A minibinder against a histidine-rich site on a START domain protein

A surface rich in histidine, threonine and charged side chains poses a mixed chemical problem: a binder has to cover its rings and hydrocarbon while compensating the polar groups that lose their water. The site studied here, on a START domain-containing protein from Agaricomycetes, was of this kind, and its partner was a helical minibinder of 93 residues. All structures and binding effects described were computed, and would need to be confirmed by experiment.

Target sequence: MASEEEVNLVAAHAPHEKAIEAFNHVLHTIKHDLIKTRHDWDKHDPRTFLRVKDLSDAQLTHFSVENDLIEIRTGAVSYGTIILGKIRIPAVNDAEGQGFVHVRIHDPPNRGEEDVTFHSLHIAEAGLDADGHPHIWKAIQRADDPLAFFNI

Starting binder: GEKARLLRRLLDARDFARFLLDELAREREEHRGNPEFERLFDEAMALFEEYVEAVREFARIRNIEEARRLFEEIERTLPRLFDVIYRIFELLD

Here is the predicted structure of the unmutated complex.
């Protein structure tokens, strides 16, 4: 399992052509996983997707890489590259500006032989319980929330 | 190899389009007789069926250069398919 120090993430920047291509390879996987992840979390803790609770599955996923992937970070790992992406959900009209998702994808070193894969959405810790354990989570980020490394 | 990776991308898009169309199909009874809904839904289904058939043809091609050309042709149809699907959802808002 890699840490942020081991991944050596570069500073956040606008996506370059290869990143746009990589995200497009897995775009529909990202959209489908976003829907499934919201459905799963809404069963047990609907606070995690609270900011998009009123969006249909179509509204939740009506974004494109070209228009809505606004920021990335890349980092070399032992096998290829981790790419973090900040993707805008255009249908969100949130007073606190929470209308983005952060995702992680992997671009393998022999891309002609292996393909880009989607790893996960970032479900960020947003609060602790009385014992200091994570209790509140958020999947919908603000534009100025940093693209931070996350495991799983 | 390359053809298998391209096929997986086409199938992922198929699976997502099917998922959305299944959602729209569940709403269809309430919108029976609405000419715009029915026209767009019929168009989306026709585009989806053409896409699925094109993906089946892609799967049968052995020559990689021919497959790559067909892949690009198939991928160019996806924006129209999804534009129609999302437009139907907009009617439901």
């Amino acid at each position: 399992m890699a840490s942020e120090e081991e991944v050596n993430l570069v500073a956040a920047h606008a996506p370059h052509e290869k990143a746009i291509e990589a995200f497009n390879h897995v775009l529909h996987t990202i959209k489908h996983d976003l829907i499934k992840t919201r459905h799963d979390w809404d069963k047990h803790d609907p606070r995690t997707f609270l900011r998009v609770k009123d969006l249909s599955d179509a509204q939740l996923t009506h974004f494109s890489v070209e228009n809505d992937l606004i920021e990335i970070r890349t980092g070399a790992v032992s096998y290829g590259t981790i790419i973090l992406g900040k993707i805008r959900i255009p249908a969100v009209n949130d007073a606190e500006g929470q209308g983005f998702v952060h995702v992680r994808i992997h671009d393998p070193p022999n891309r002609g032989e292996e393909d880009v894969t989607f790893h996960s959405l970032h479900i960020a810790e947003a609060g602790l319980d009385a014992d200091g354990h994570p209790h509140i989570w958020k999947a919908i980020q603000r534009a100025d929330d940093p693209l931070a490394f996350f495991n799983i | 190899g390359e053809k298998a990776r391209l096929l997986r991308r086409l199938l992922d898009a198929r699976d997502f389009a099917r998922f959305l169309l299944d959602e729209l199909a569940r709403e269809r009874e309430e919108h029976r007789g609405n000419p715009e809904f029915e026209r767009l839904f019929d168009e989306a289904m026709a585009l989806f069926e053409e896409y699925v058939e094109a993906v089946r043809e892609f799967a049968r091609i052995r020559n990689i250069e021919e497959a790559r050309r067909l892949f690009e042709e198939i991928e160019r149809t996806l924006p129209r398919l999804f534009d129609v699907i999302y437009r139907i959802f907009e009617l439901l808002d």

The binder's first helix lay along the target's helical stretch from His25 to Ile35, with binder Phe16 at the centre. Near one end, binder Arg5 and Arg8 met an acidic target loop, Glu113 to Asp115. The third helix presented aromatic side chains to target His28, Ala58, Thr61 and His62. Each variant was made from the best design so far, the incumbent, and compared with it.

F82Y added a hydroxyl to the binder ring that rested against target His28. The variant ranked lower. It could not be placed reliably on the target, so a cost for crowding or burying the hydroxyl remained a conjecture.

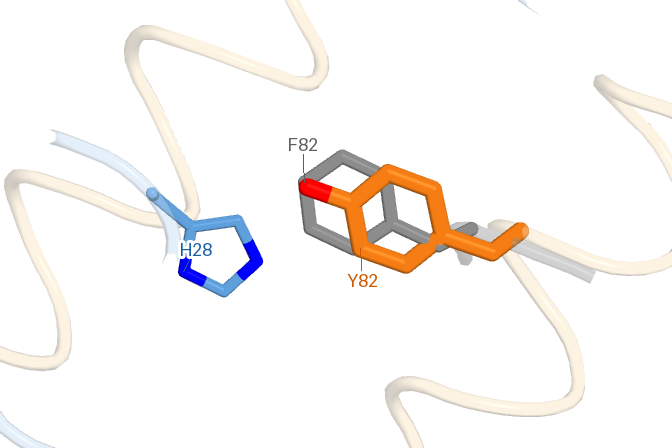
F82Y beside target His28, with the old side chain in gray, the new one in orange and the target in blue. Each close-up shows one of several predicted models, with close polar atoms joined by dashes; some don't hold up in repeat predictions, and the text doesn't count them.

R5A+Y86F altered both ends of the interface. Binder Arg5 had lain along the acidic loop and hydrogen-bonded to the backbone of target Gly112, while binder Tyr86 had touched target Ala58 and His62 and hydrogen-bonded to Thr61. Predicted affinity was far lower, and no dependable complex emerged. Both changes removed hydrogen-bonding groups, and either could have been responsible.

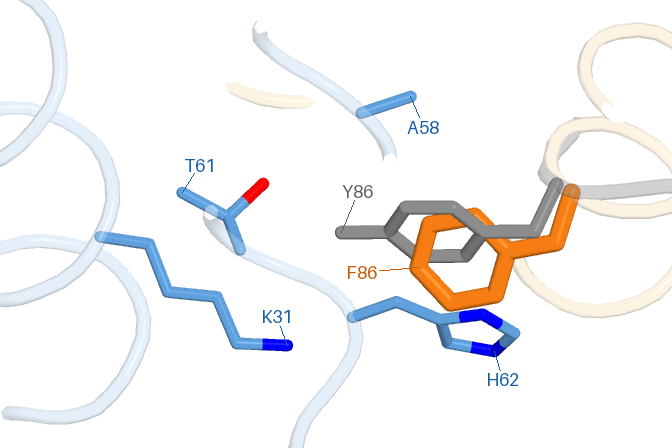
Y86F overlaid on the earlier pose, with target Lys31, Ala58, Thr61 and His62.

Y86V alone replaced that tyrosine beside target Thr61 with a small, branched side chain. Computed binding went down sharply. The binding mode was uncertain, but valine presumably lacked both the ring's reach and the hydroxyl's bonds.

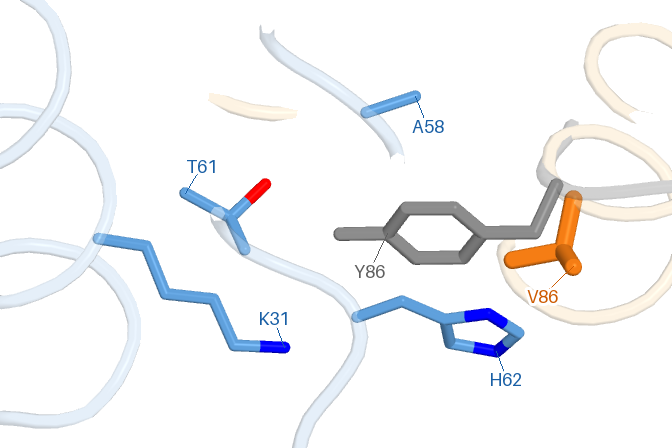
Y86V overlaid on the earlier pose, with target Lys31, Ala58, Thr61 and His62.

In F19I+E90D, the binder gave up a phenylalanine touching target His32 and Ile35, and a glutamate that only grazed His62. The variant was predicted to bind more tightly and became the incumbent. Binder Ile19 met target Ile35 and Asp57, while binder Asp90 had no lasting partner. Binder Arg9 gained a salt bridge to target Asp115 as Arg5 lost part of its hold on the loop. A better fit at position 19 seemed likely, though the changes were not separated.

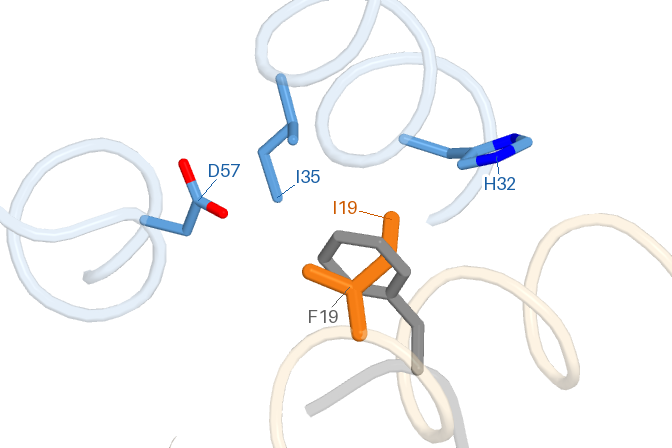
F19I with target His32, Ile35 and Asp57.

D12I put a hydrocarbon in place of the binder aspartate that touched and hydrogen-bonded to target Thr29. Predicted affinity hardly moved, and the incumbent stayed. Isoleucine still lay against Thr29, suggesting that nonpolar contact roughly repaid the lost hydrogen bonding.

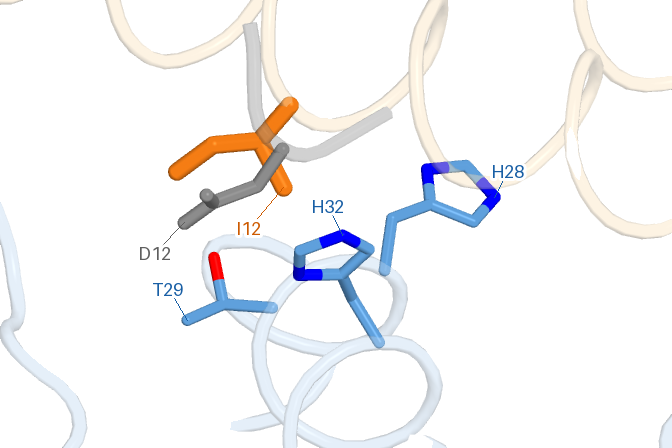
D12I with target His28, Thr29 and His32.

Binder Leu6, which only brushed target Asp115, was exchanged in L6R. Computed binding went up, and the change was kept. The arginine lay against Asp115 and formed a salt bridge, so charge complementarity with the acidic loop was the probable reason.

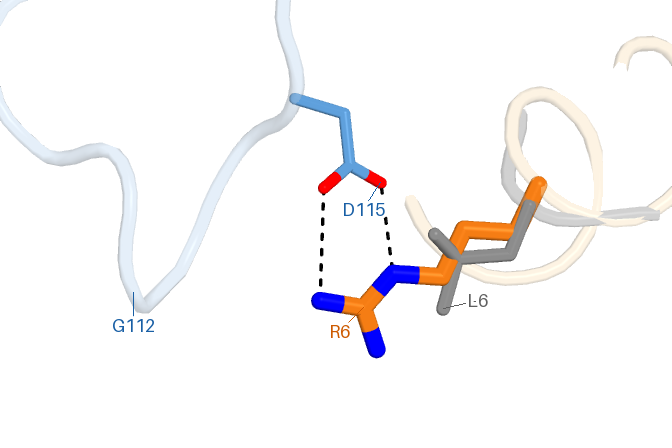
L6R with target Gly112 and Asp115.

F16R+F82I replaced two binder rings. Phe16 had nestled among target His28, Lys31, His32, Ile35 and Thr61, and Phe82 had shared His28. The predicted effect was strongly negative, with no trustworthy placement of the binder. A partly buried positive charge near target Lys31 was a plausible liability, but the loss of Phe82 could also have mattered.

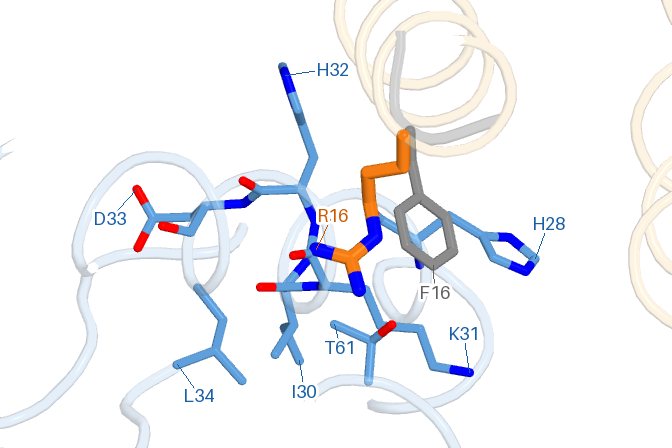
F16R overlaid on the earlier pose, with target residues including His28, Lys31, His32 and Thr61.

E2T+D15L+Y86R changed binder Glu2, which touched target Glu113 and lay near the like charge of Asp115; binder Asp15, against target His32; and binder Tyr86, then resting on target His62. This variant ranked far lower. No reliable structure showed why, although losing the tyrosine had already proved costly on its own.

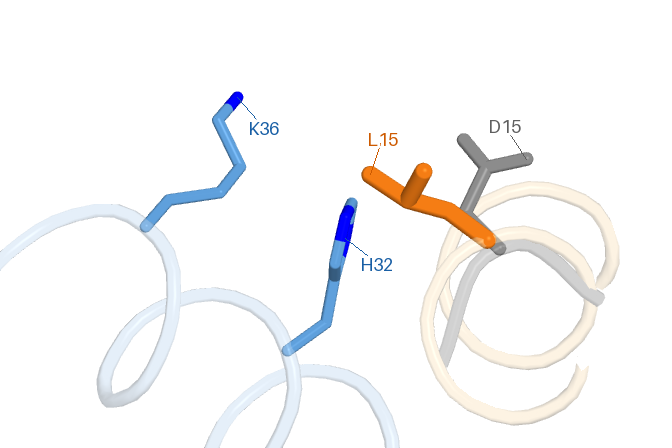
D15L overlaid on the earlier pose, with target His32 and Lys36.

L11E+I19F+L92I restored a ring where binder Ile19 met target Ile35 and Asp57, and replaced two leucines that had no persistent target contact. It was predicted to bind much more weakly. Phe19 kept the same partners and the other new residues found none, but binder Asp12, Asp15 and Glu23 lost contacts with target Thr29, His32 and Ser56, respectively. The bulkier ring may have unseated the helix, though the accompanying changes could not be excluded.

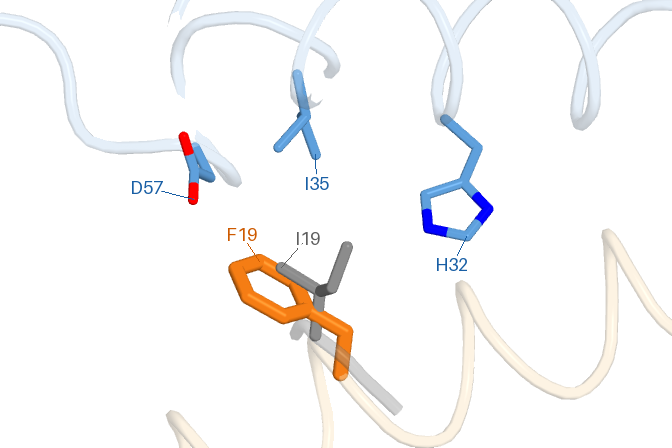
I19F with target His32, Ile35 and Asp57.

F16D placed a short carboxylate where the binder's central ring had spanned target His28 to Ile35 and reached Thr61. Predicted affinity was much lower, and the complex was poorly defined. Despite the nearby target Lys31, this position apparently called for nonpolar surface more than for an opposite charge.

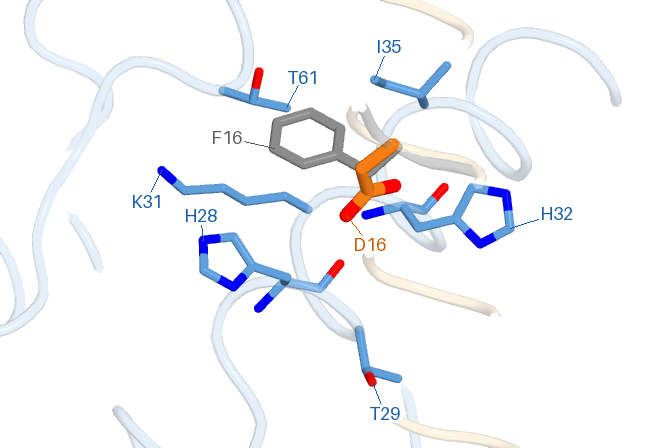
F16D overlaid on the earlier pose, with target His28, Thr29, Lys31, His32, Ile35 and Thr61.

F16L exchanged the same ring, with the same neighbours, for a smaller aliphatic group. The variant ranked higher and took over as incumbent. Leucine retained target His28, Lys31 and His32 but no longer reached Ile35 or Thr61, and binder Tyr86 now settled against Thr61. Less bulk at the centre may have let the surrounding side chains fit better.

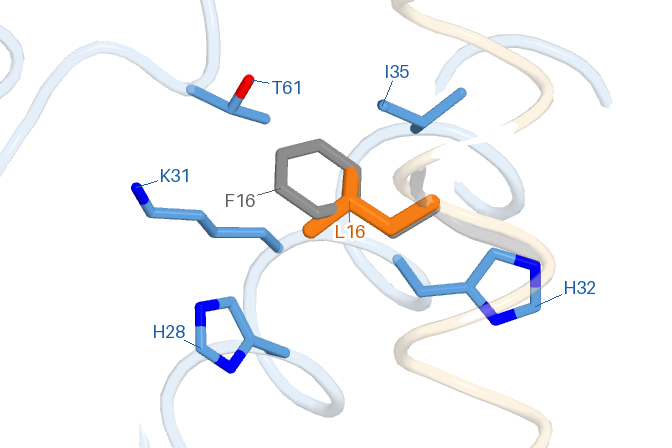
F16L with target His28, Lys31, His32, Ile35 and Thr61.

L16F+I19F returned both original rings, replacing the leucine against target His28, Lys31 and His32 and the isoleucine against Ile35 and Asp57. Computed binding went down steeply. Binder Phe16 regained its wider reach and Phe19 kept the isoleucine's partners, yet binder Asp12, Asp15 and Leu20 lost their packing against the target. Large rings seemed to make their own contacts at their neighbours' expense.

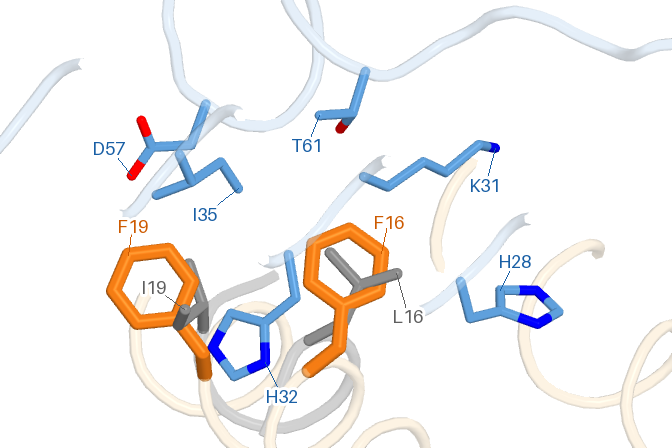
L16F+I19F with target His28, Lys31, His32, Ile35, Asp57 and Thr61.

D12I was tried again, now alongside binder Leu16, removing the aspartate bonded to target Thr29. The predicted effect was about neutral, and the change was not kept. Isoleucine touched target Thr29 and His32, while binder Asp15 gained a hydrogen bond to His32 and a salt bridge to target Lys36. These additions apparently did no more than offset the loss.

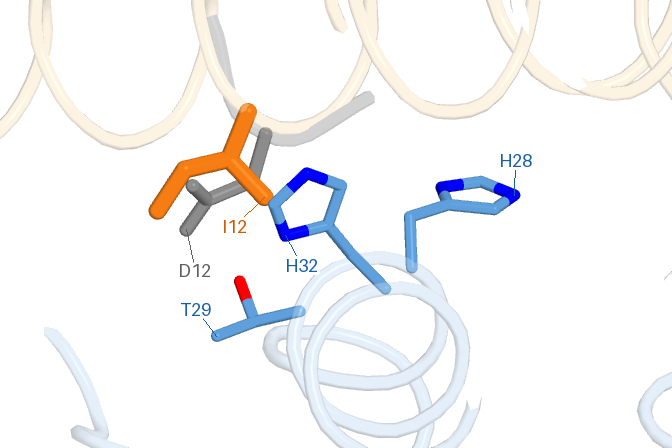
D12I with target His28, Thr29 and His32.

F82Y was also repeated on this incumbent, whose Phe82 still leaned on target His28. It ranked far lower. The binder shifted, the tyrosine found no stable partner, and binder Asp12 lost its bond to target Thr29 as Leu16 left target His32. The hydroxyl probably could not be accommodated in the original arrangement.

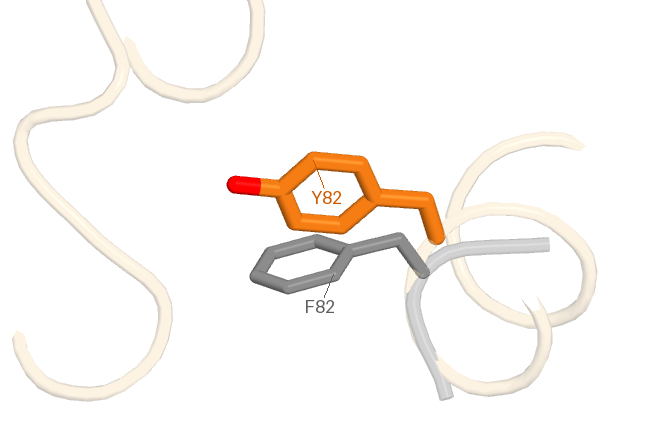
F82Y, with the old binder overlaid on the new pose.

P79N+F82M+D93L substituted a flexible thioether for the ring on target His28 and changed two binder residues without regular target contacts. Computed binding was essentially unchanged, so the incumbent remained. Methionine kept the contact with His28, the asparagine just grazed it, and the leucine stayed clear of the target. At least in this combination, position 82 appeared not to need an aromatic ring.

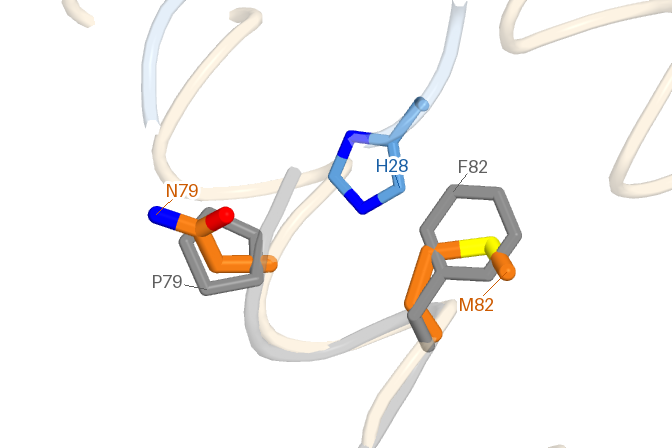
P79N and F82M with target His28.

I19P introduced proline where binder Ile19 touched target Ile35 and Asp57. The predicted effect was large and negative. Proline held no contact, the binder moved, and its Glu23 lost hydrogen bonds to target Ser56 and the Ala58 backbone. Lacking an amide hydrogen, proline probably distorted the helix as well as removing packing surface.

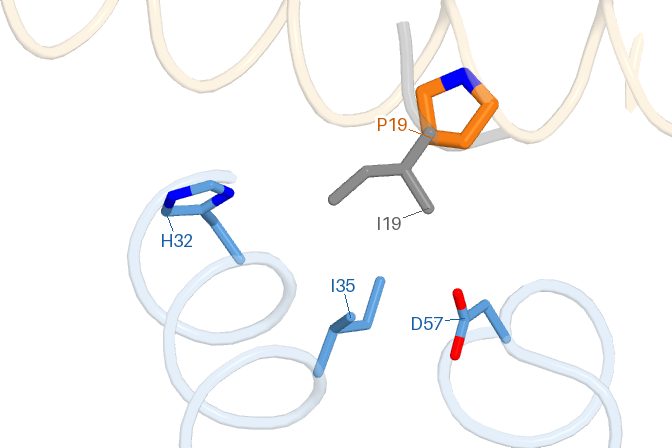
I19P with target His32, Ile35 and Asp57.

D12I+D15E+F89A changed the binder aspartates on target Thr29 and His32, along with a phenylalanine on target Ala58. Predicted affinity was higher, and all three changes were kept. Binder Ile12 covered Thr29 and His32, Glu15 stayed on His32, and Ala89 scarcely reached Ala58. The salt bridging to target Asp115 passed from binder Arg6 and Arg9 to Arg5, and Arg9 hydrogen-bonded to target His25. Since D12I alone had been neutral, the gain presumably came from the other changes or from the combination.

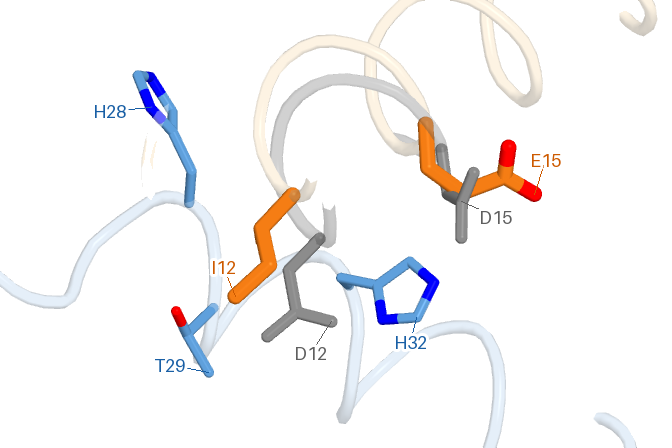
D12I and D15E with target His28, Thr29 and His32.

R9A+Y86F removed the binder arginine that touched and bonded to target His25, and the hydroxyl of the tyrosine bonded to the side chain and backbone of target Thr61. The variant was predicted to bind far more weakly. Alanine lost touch with the target, while phenylalanine preserved the packing against target Ala58, Thr61 and His62 without the hydrogen bonds. Those polar interactions were probably valuable, but the loss could not be apportioned between the two positions.

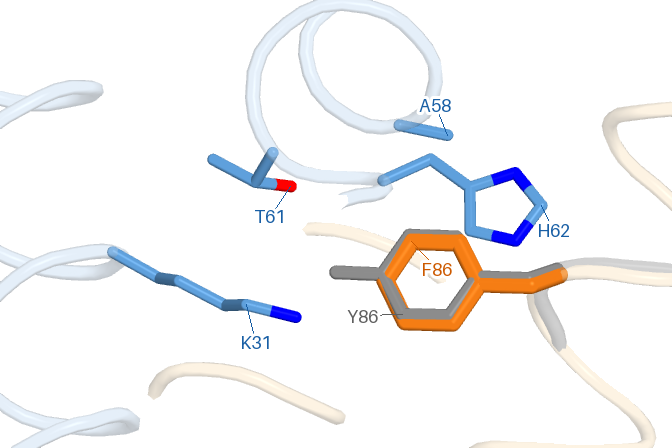
Y86F with target Lys31, Ala58, Thr61 and His62.

The best design therefore carried L6R+D12I+D15E+F16L+F19I+F89A+E90D. It ranked far higher than the starting binder, and its interface was predicted with confidence.

Final binder: GEKARRLRRLLIARELARILLDELAREREEHRGNPEFERLFDEAMALFEEYVEAVREFARIRNIEEARRLFEEIERTLPRLFDVIYRIADLLD

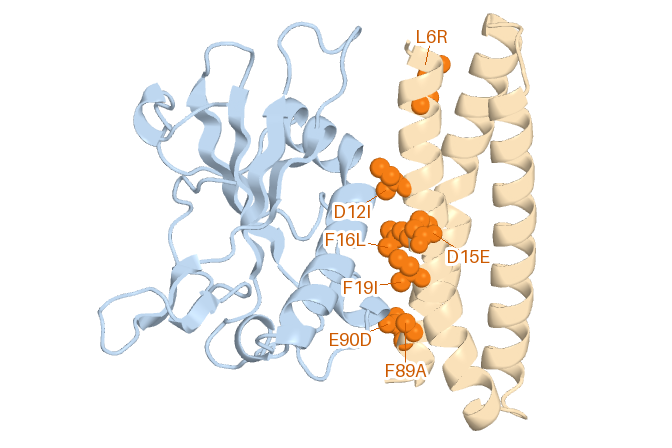
The final complex, with the target in pale blue, the binder in pale orange and side chains that differ from the start as orange spheres.

For this target, the predictions favoured medium-sized aliphatic side chains at the centre of the binder's first helix: Leu16 against target His28 and Lys31, and Ile19 against target Ile35. Binder position 12 accepted either aspartate or isoleucine beside target Thr29. On the third helix, they favoured a nonpolar residue at 82 against target His28, either phenylalanine or possibly methionine, and tyrosine at 86, whose ring and hydroxyl together suited the surroundings of target Thr61. The ring at binder position 89 was dispensable in the combination tested. Arginines near the binder's amino terminus complemented the target's acidic loop and His25, although their pairings varied.

The predictions argued against charge at binder position 16, a return to phenylalanine at both 16 and 19, proline at 19 and tyrosine at 82. Every variant that replaced Tyr86 also ranked far lower, though only valine was tested alone. Overall, they favoured a compact nonpolar centre flanked by hydrogen bonds and complementary charges.